# Comparing nanobody variants against an MmcQ/YjbR family protein

The target, an MmcQ/YjbR family DNA-binding protein from Bacteroidales: MNIEEVRDYCLSLPFATERSPFGPDTLAMEIGGRMFCLMTLDGQRDFYNLKVAPDYGVELCDRFSGIRPGYHMNKRHWVSVDFYGDVPDRLQEQLIFHSYCQTAMKLPKKIQTQLGLTELLDTLWKNDRNK

The starting binder, a 124-residue nanobody: EVQLVESGGGVVQPGRSLRLSCAASGFILRRNTVHWVRQAPGKGLEWIGNIWPGDLKRYNPSLKSLVTISRDDSTNTLYLQMNSLRAEDTAIYYCAKAPGYYSGSPGVKLFKYWGKGTLVTVSS

The predicted pose of the binder on its target:
């Protein structure tokens, strides 16, 4: 997936928003004020960071040269995915969705209810577990 | 160009089931939020439900027990399964898409792309 495809996919998830908290070379994709995707767009090496379960992150890094431990992130919980690497588009979609689910499920219950995520979170948890 | 084409409408008896189709082109359906909407004769638009990426779904609470939205990614086609049809379900049924960045509330005023609709008539 290219830069615009990843951005559009993130923003198509329920109630997702974007901001640039670290300057113009980054885009943060958020749910409920928490980041689930950080795109690094400095023009030398473009990649995005995703939140993952630690065991899954280790597996991904072993399988794909285009996936590495999270750059400037907690390396147990984040991976970096190259935009033009060896990761299939369908897997990139699944990884973005996984990061969204991991982040949304940890939102405070009041925020989940305010956004109308309560019923969706049961589905999110089920779909994420079926990986 | 974004296009949406509904089909599968027709005359059905009360109590029967019907599946409507929405063929999408010009965008990847599994990466987008798409909605079903209907308009009964002489009535306003009524939102039925939507599907998000990741197979996430939401329904109008008044219709939730009667309808199911699904998607076939291989054919880029959206479906609306309707069960236990009633005379009040007589309407033109549309699939609709917001601009590419829209993932929020199901406000019908925000839909940029609409199909021509397919007519469902429930008649005894």
């Amino acid at each position: 997936m290219n830069i615009e495809e990843v951005r559009d996919y993130c923003l198509s998830l329920p109630f997702a928003t974007e901001r640039s908290p670290f300057g113009p070379d980054t885009l943060a994709m958020e749910i409920g004020g928490r980041m689930f995707c950080l795109m690094t767009l400095d023009g030398q090496r473009d990649f995005y960071n995703l939140k993952v379960a630690p065991d899954y992150g280790v597996e991904l890094c072993d399988r794909f040269s285009g996936i590495r431990p999270g750059y400037h992130m907690n390396k147990r919980h984040w991976v970096s995915v190259d935009f033009y690497g060896d990761v299939p588009d369908r897997l990139q979609e699944q990884l973005i969705f996984h990061s969204y689910c991991q982040t949304a499920m940890k939102l405070p219950k009041k925020i989940q209810t305010q956004l109308g995520l309560t019923e969706l979170l049961d589905t999110l948890w089920k779909n994420d577990r079926n990986k | 160009e974004v296009q949406l084409v509904e089909s599968g409408g027709g005359v059905v008896q009360p109590g029967r089931s019907l599946r409507l189709s929405c063929a999408a082109s010009g965008f990847i359906l599994r990466r987008n939020t798409v909605h079903w909407v209907r308009q009964a004769p002489g009535k306003g638009l009524e939102w039925i439900g939507n599907i998000w990426p990741g197979d996430l779904k939401r329904y109008n609470p008044s219709l939730k027990s009667l309808v199911t939205i699904s998607r076939d990614d291989s054919t880029n086609t959206l479906y609306l399964q309707m069960n236990s049809l009633r005379a009040e379900d007589t309407a033109i049924y549309y699939c609709a898409k917001a601009p590419g960045y829209y993932s929020g509330s199901p406000g019908v005023k925000l839909f940029k792309y609409w199909g021509k609709g397919t007519l469902v008539t429930v008649s005894s």

The site centers on the target's L11 to A16 stretch, where a helix runs into a loop and offers backbone groups for hydrogen bonding. Nearby on the target lie an acidic cluster (E5, D89, E93) and a largely hydrophobic patch (P14, F97, L120, T123, L124).

All structures here are computed models, and all outcomes are predictions rather than measurements. Numbering is sequential along each chain, with no antibody scheme applied. Each step is compared with the parent, the best design so far. CDR1, CDR2 and CDR3 are the nanobody's binding loops.

1. Does R31L in CDR1 improve recognition of the target? Prediction: no, recognition is far worse. The binder's R31 lies against target M1, Y9 and E93 and forms salt bridges with E5, D89 and E93. Leucine is shorter and uncharged, so it probably leaves the acidic cluster without a partner, although the variant yields no reliable bound structure to check. The parent stays.

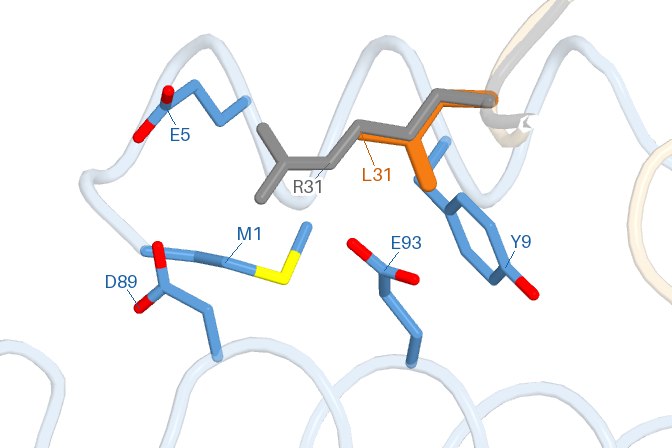
R31L laid onto the parent's pose near target M1, E5, Y9, D89 and E93, with the old side chain gray, the new one orange and target residues blue. In every panel, a dashed line is a polar contact in that particular model; the description keeps to bonds found in a majority of the models.

2. Does Y101G in CDR3 give the target a stronger partner than the parent? Prediction: yes, a far stronger one. The tyrosine hydrogen-bonds to target E4, R7 and D8 and rests on R7, D8 and L11, whereas glycine only grazes D8 and L11. A salt bridge from binder D73 to target R90 also disappears. These losses do not explain the gain, but the bulky ring may hinder the loop from settling against the helix. Y101G is carried forward.

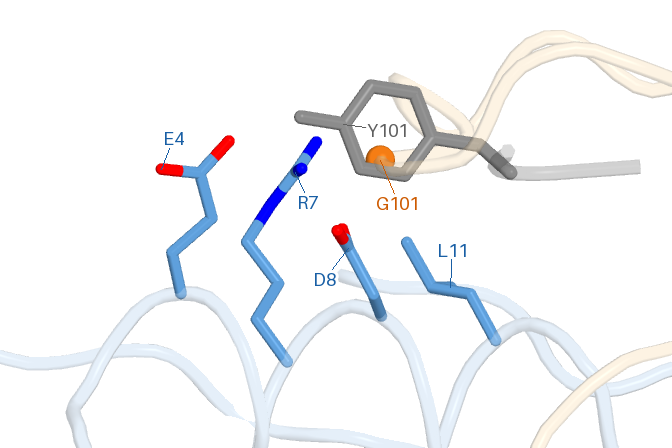
Y101G beside target E4, R7, D8 and L11.

3. Are V34M in CDR1 and G100P and K112Q in CDR3 tolerated without loss of affinity? Prediction: yes, and affinity even improves. Proline rests against target D8, which the glycine hardly reaches, and binder S103 gains a hydrogen bond to the backbone of target L11. Binder positions 34 and 112 make no lasting contact before or after. This step alone cannot divide the credit, and all three substitutions join the parent.

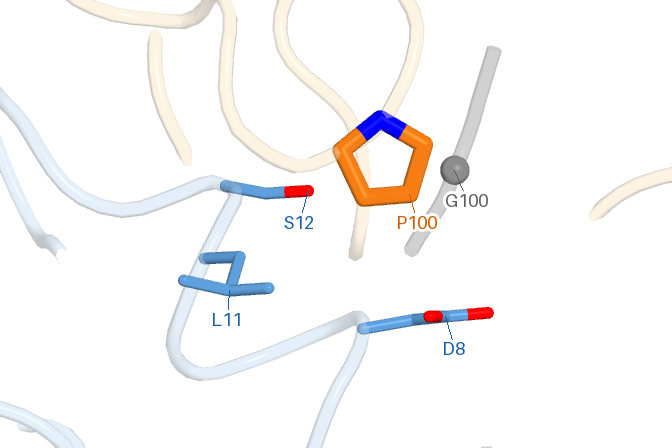
G100P beside target D8, L11 and S12.

4. Would the reversal P100G hurt the binder's grip on the target? Prediction: yes, binding weakens. Contact with target D8 fades, binder G101 loses its backbone hydrogen bond with target L11, and binder S103 loses its bonds to the backbone of target L11 and L13. Binder L56 gains contact with target L120, apparently too little to compensate. This isolates a contribution from the proline, perhaps because flexible glycine holds CDR3 in place less well. P100 stays.

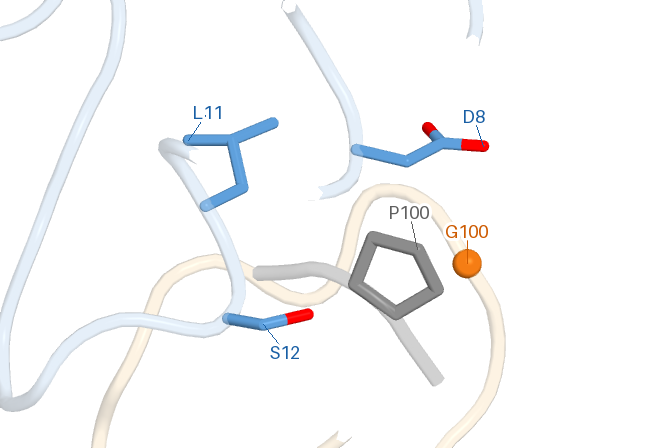
P100G beside target D8, L11 and S12.

5. Should Y102D in CDR3 be avoided? Prediction: not necessarily; it is neutral. Tyrosine and aspartate both only brush target L11, which may be why such different side chains fare alike. The hydrogen bond from binder S103 to that leucine's backbone is lost at no evident cost. The parent is unchanged.

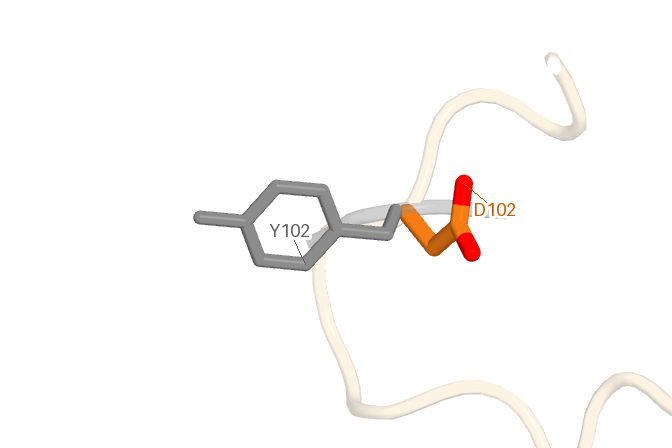
Y102D, with no target residue close enough to be drawn.

6. Do N32T, G54D and S103K, one in each binding loop, improve recognition? Prediction: no, recognition worsens sharply. In the parent, binder N32 skims target S12, the backbone of binder G54 hydrogen-bonds to target N127, and binder S103 sits on target S12 while bonding to the backbone of L11 and L13. The variant cannot be placed with confidence. Larger, charged residues may fit poorly at 54 or 103, but no single substitution can be blamed, and none is kept.

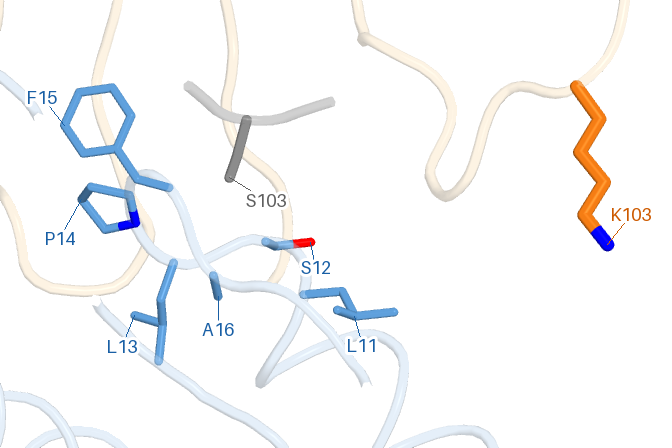
S103K laid onto the parent's pose beside target L11 through A16.

7. Does P106T in CDR3 make the binder a stronger partner for the target? Prediction: yes, a stronger one. Neither residue keeps up any contact with the target. Elsewhere, binder W52 gains contact with target F15, and binder S103 loses its bond to the backbone of target L11. The benefit is presumably indirect, perhaps because removing proline's backbone restraint lets the loop adjust. P106T is carried forward.

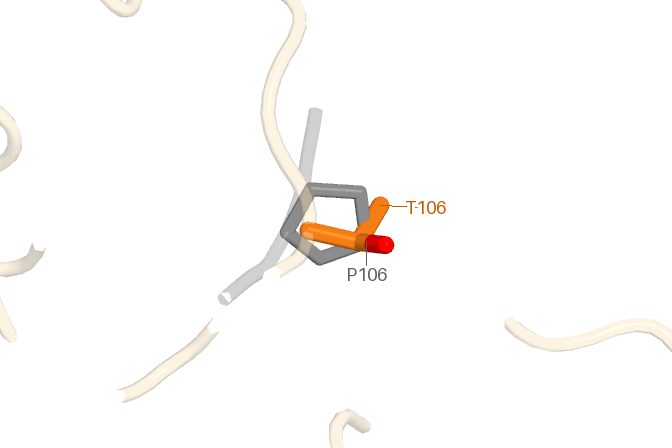
P106T, with no target residue near enough to show.

8. Is D55G in CDR2 tolerated without loss of affinity? Prediction: no, affinity drops. The aspartate only lightly touches target T123 and N127, and glycine has no steady contact. However, the backbone hydrogen bonds from binder G54 to target N127 and from binder R31 to target S12 vanish, as does binder W52's contact with target F15. The aspartate may support a loop shape that consecutive glycines loosen. D55 stays.

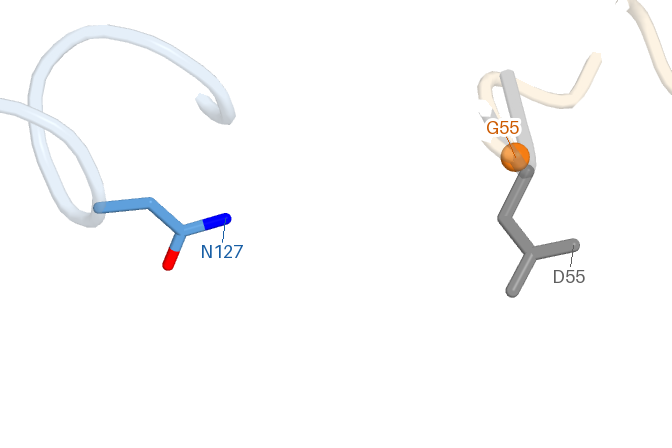
D55G beside target N127.

9. Would S103A in CDR3 hurt the binder's grip? Prediction: no, binding should hold steady. In this parent the serine hydrogen-bonds to the backbone of target L13 and F15. Alanine gives up those bonds but still sits against target S12, while binder W52 slips off target F15. Small size may matter more here than the hydroxyl. With no gain, the parent keeps serine.

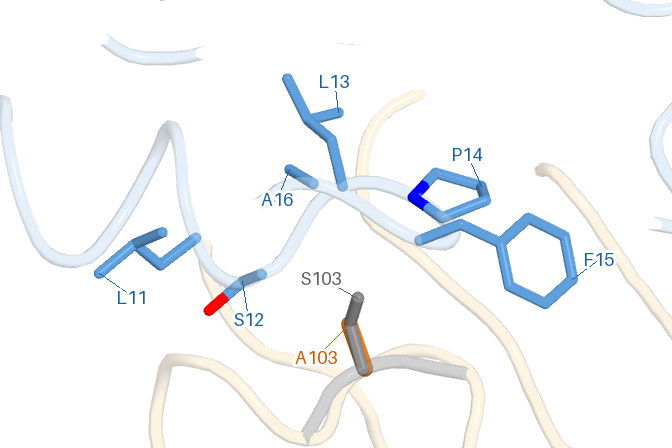
S103A beside target L11 through A16.

10. Should Y102A be avoided? Prediction: not necessarily; binding is about the same. Removing the ring ends a glancing contact with target L11. Together with Y102D, this suggests that the binder's side chain at 102 contributes little. The substitution is not carried forward.

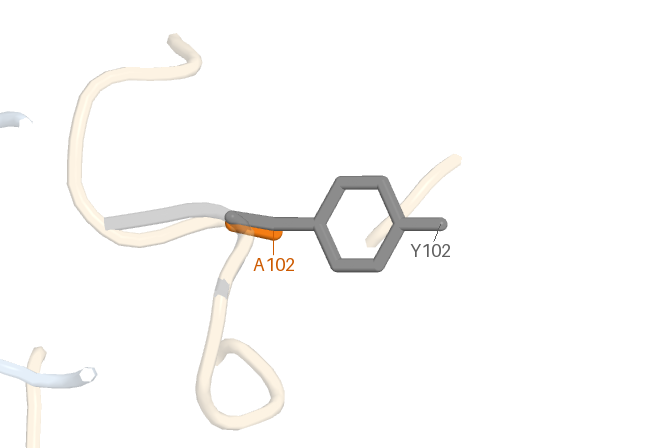
Y102A, with no target residue within drawing range.

11. Does P100A improve recognition of the target? Prediction: no, recognition is unaffected. The proline now lies against target D8 and L11, and alanine retains the D8 contact. Since glycine fares worse in step 4 and alanine holds up here, a small side chain seems sufficient, whether it serves to touch the helix or to limit backbone freedom. The parent keeps proline.

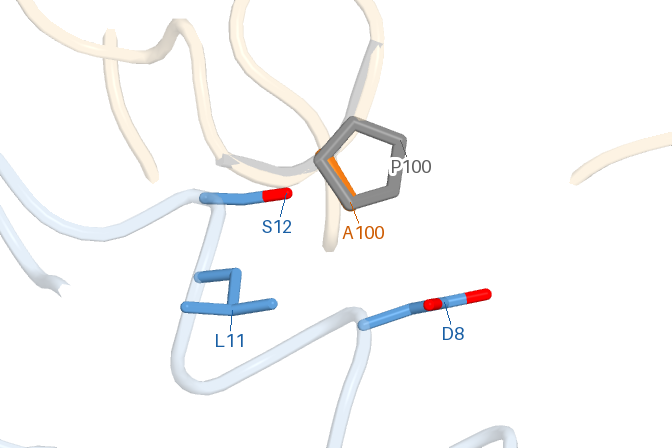
P100A beside target D8, L11 and S12.

12. Does T33R in CDR1 give the target a stronger partner? Prediction: no, a weaker one. Threonine hydrogen-bonds to the backbone of target S12, a residue that arginine scarcely touches. Also lost are the contacts of binder R31, W52 and P100 with target S12, F15 and L11, respectively. A long, charged side chain probably fits poorly this close to the target's backbone and unsettles its neighbors. T33 stays.

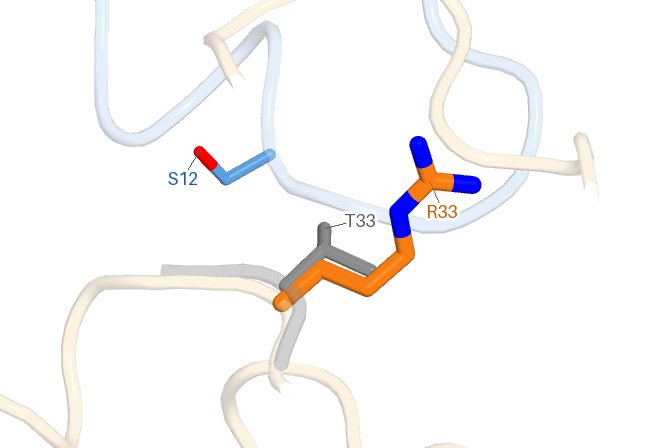
T33R beside target S12.

13. Is W52M in CDR2 tolerated without loss of affinity? Prediction: no, affinity falls. Tryptophan spans target P14, F15 and L120, while methionine reaches only P14. Binder P53 loses contact with target L13, and binder S103 trades its bonds to the target backbone at L13 and F15 for a bond at L11. Binder R58 gains a salt bridge with target E119 and contact with L120, but these seem not to replace the broad aromatic surface. W52 stays.

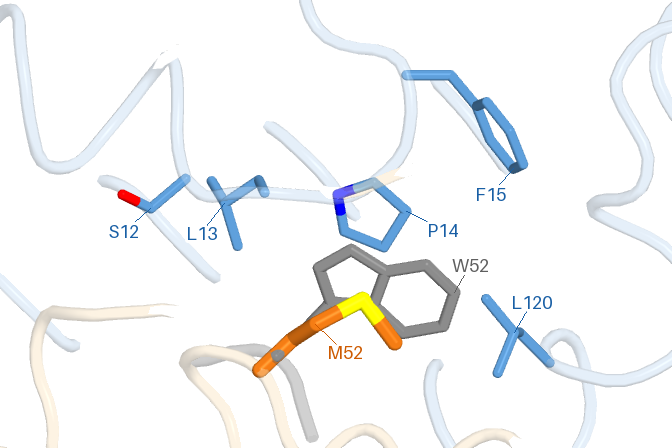
W52M beside target S12, L13, P14, F15 and L120.

14. Would L56V in CDR2 loosen the binder's grip? Prediction: no, binding should stay level. Both side chains nestle against target F97, T123 and L124, with valine exchanging P14 for L120. The backbone of binder D55 gains a hydrogen bond to target N127, and binder W52 loses target F15. The patch appears to accept either branched hydrophobic residue. The parent keeps leucine.

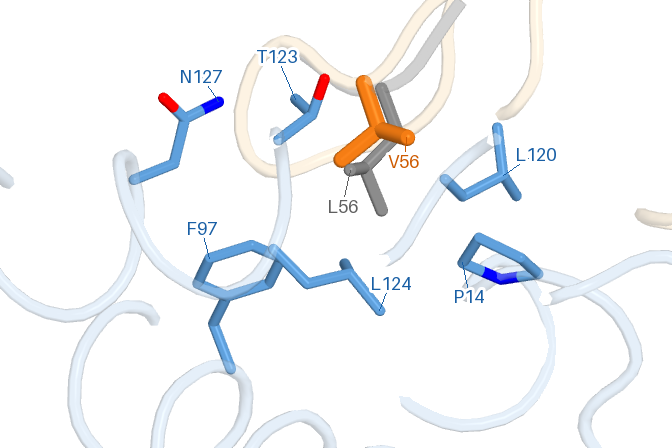
L56V beside target P14, F97, L120, T123, L124 and N127.

15. Should the combination of M34I in CDR1 with G107N and Q112H in CDR3 be avoided? Prediction: not necessarily; it is neutral. None of these positions steadily engages the target in either design, which fits the outcome. Binder W52 again loses target F15 without a penalty, so that contact alone seems dispensable. The parent is unchanged.

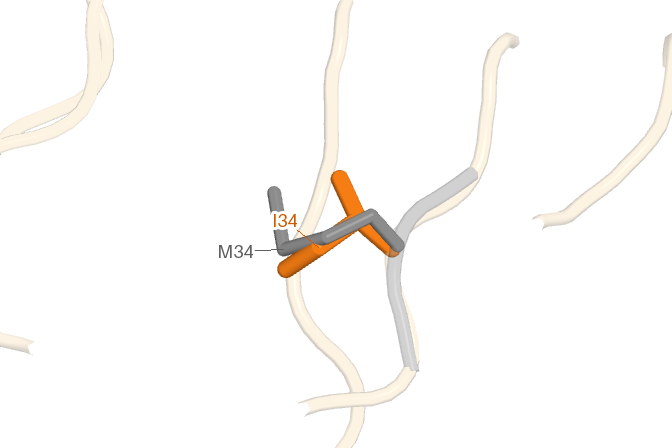
M34I, with no target residue close enough to appear.

16. Do R31H, P53N and G101R, spread over the three loops, improve recognition? Prediction: no, recognition is much worse. In the parent, binder R31 pairs with the acidic cluster, binder P53 rests on target Y9, S12 and L13, and binder G101 bonds backbone to backbone with target L11. No dependable complex emerges for the variant. Losing the arginine and restoring bulk at 101 are plausible causes given steps 1 and 2, but the effects cannot be separated. None is kept.

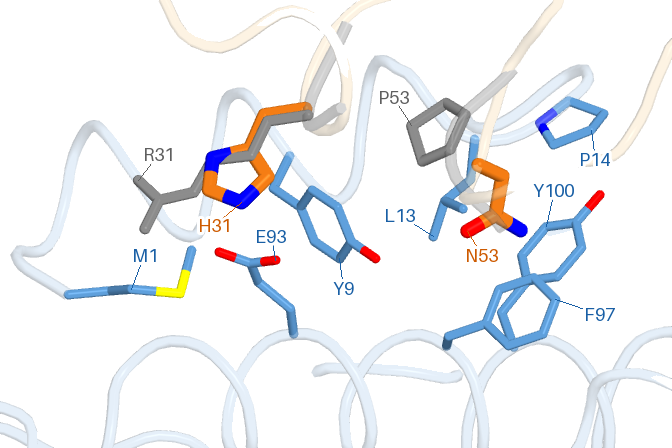
R31H and P53N laid onto the parent's pose near target M1, Y9, L13, P14, E93, F97 and Y100.

17. Does R58E in CDR2 give the target a stronger partner than the parent? Prediction: no, a far weaker one. Arginine just brushes target F15 and E119, and glutamate holds no contact. Binder K64 gains a salt bridge with target E119, but binder R31 loses its backbone bond to target S12, and binder S103 loses its hold on target S12 and L13. A negative charge near target E119 may be repelled and shift the whole interface. R58 stays.

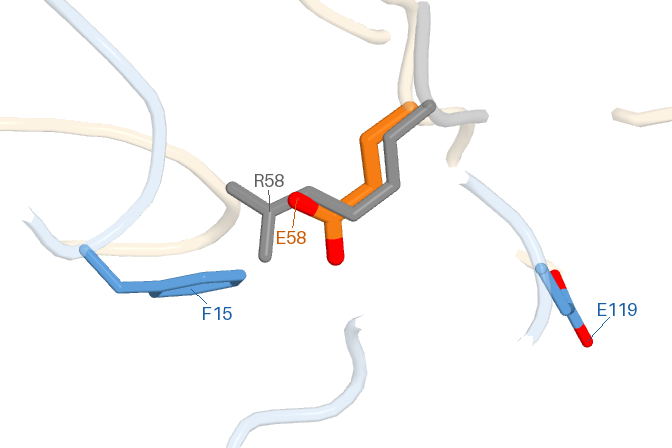
R58E beside target F15 and E119.

The best design overall comes from step 7. It carries V34M, G100P, Y101G, P106T and K112Q, has a confidently modeled interface, and is predicted to bind far better than the start.

Its sequence: EVQLVESGGGVVQPGRSLRLSCAASGFILRRNTMHWVRQAPGKGLEWIGNIWPGDLKRYNPSLKSLVTISRDDSTNTLYLQMNSLRAEDTAIYYCAKAPPGYSGSTGVKLFQYWGKGTLVTVSS

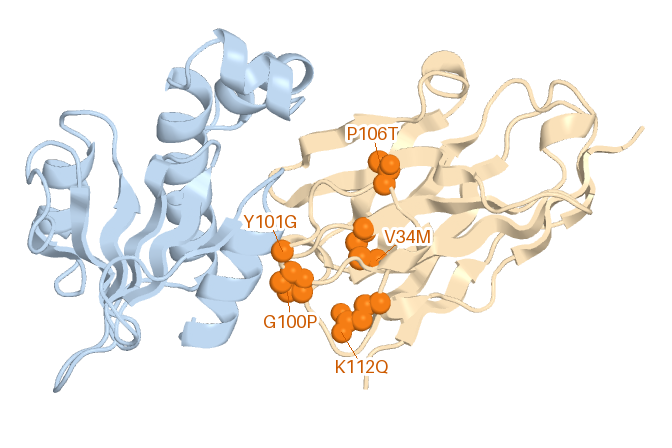
The whole final complex, with the target pale blue, the binder pale orange and the side chains that differ from the start as orange spheres.

The predictions favor a binder that meets the target's acidic cluster with arginine at 31 and covers its hydrophobic patch with tryptophan at 52 and leucine or valine at 56. Along the target's central helix and loop, they favor compact binder residues: threonine at 33, proline or alanine at 100, glycine at 101, and serine or alanine at 103. Binder R30, P53 and G54 also sit in the modeled interface, though none is varied alone.

Positions with little direct contact can matter too. The models prefer the binder's aspartate to glycine at 55 and threonine to proline at 106, while 102 accepts both replacements tried. For predicted affinity, the things to avoid in the binder are losing the charge at 31, adding bulk at 33 or 101, giving up the aromatic ring at 52, using glycine at 55 or 100, and placing a negative charge at 58.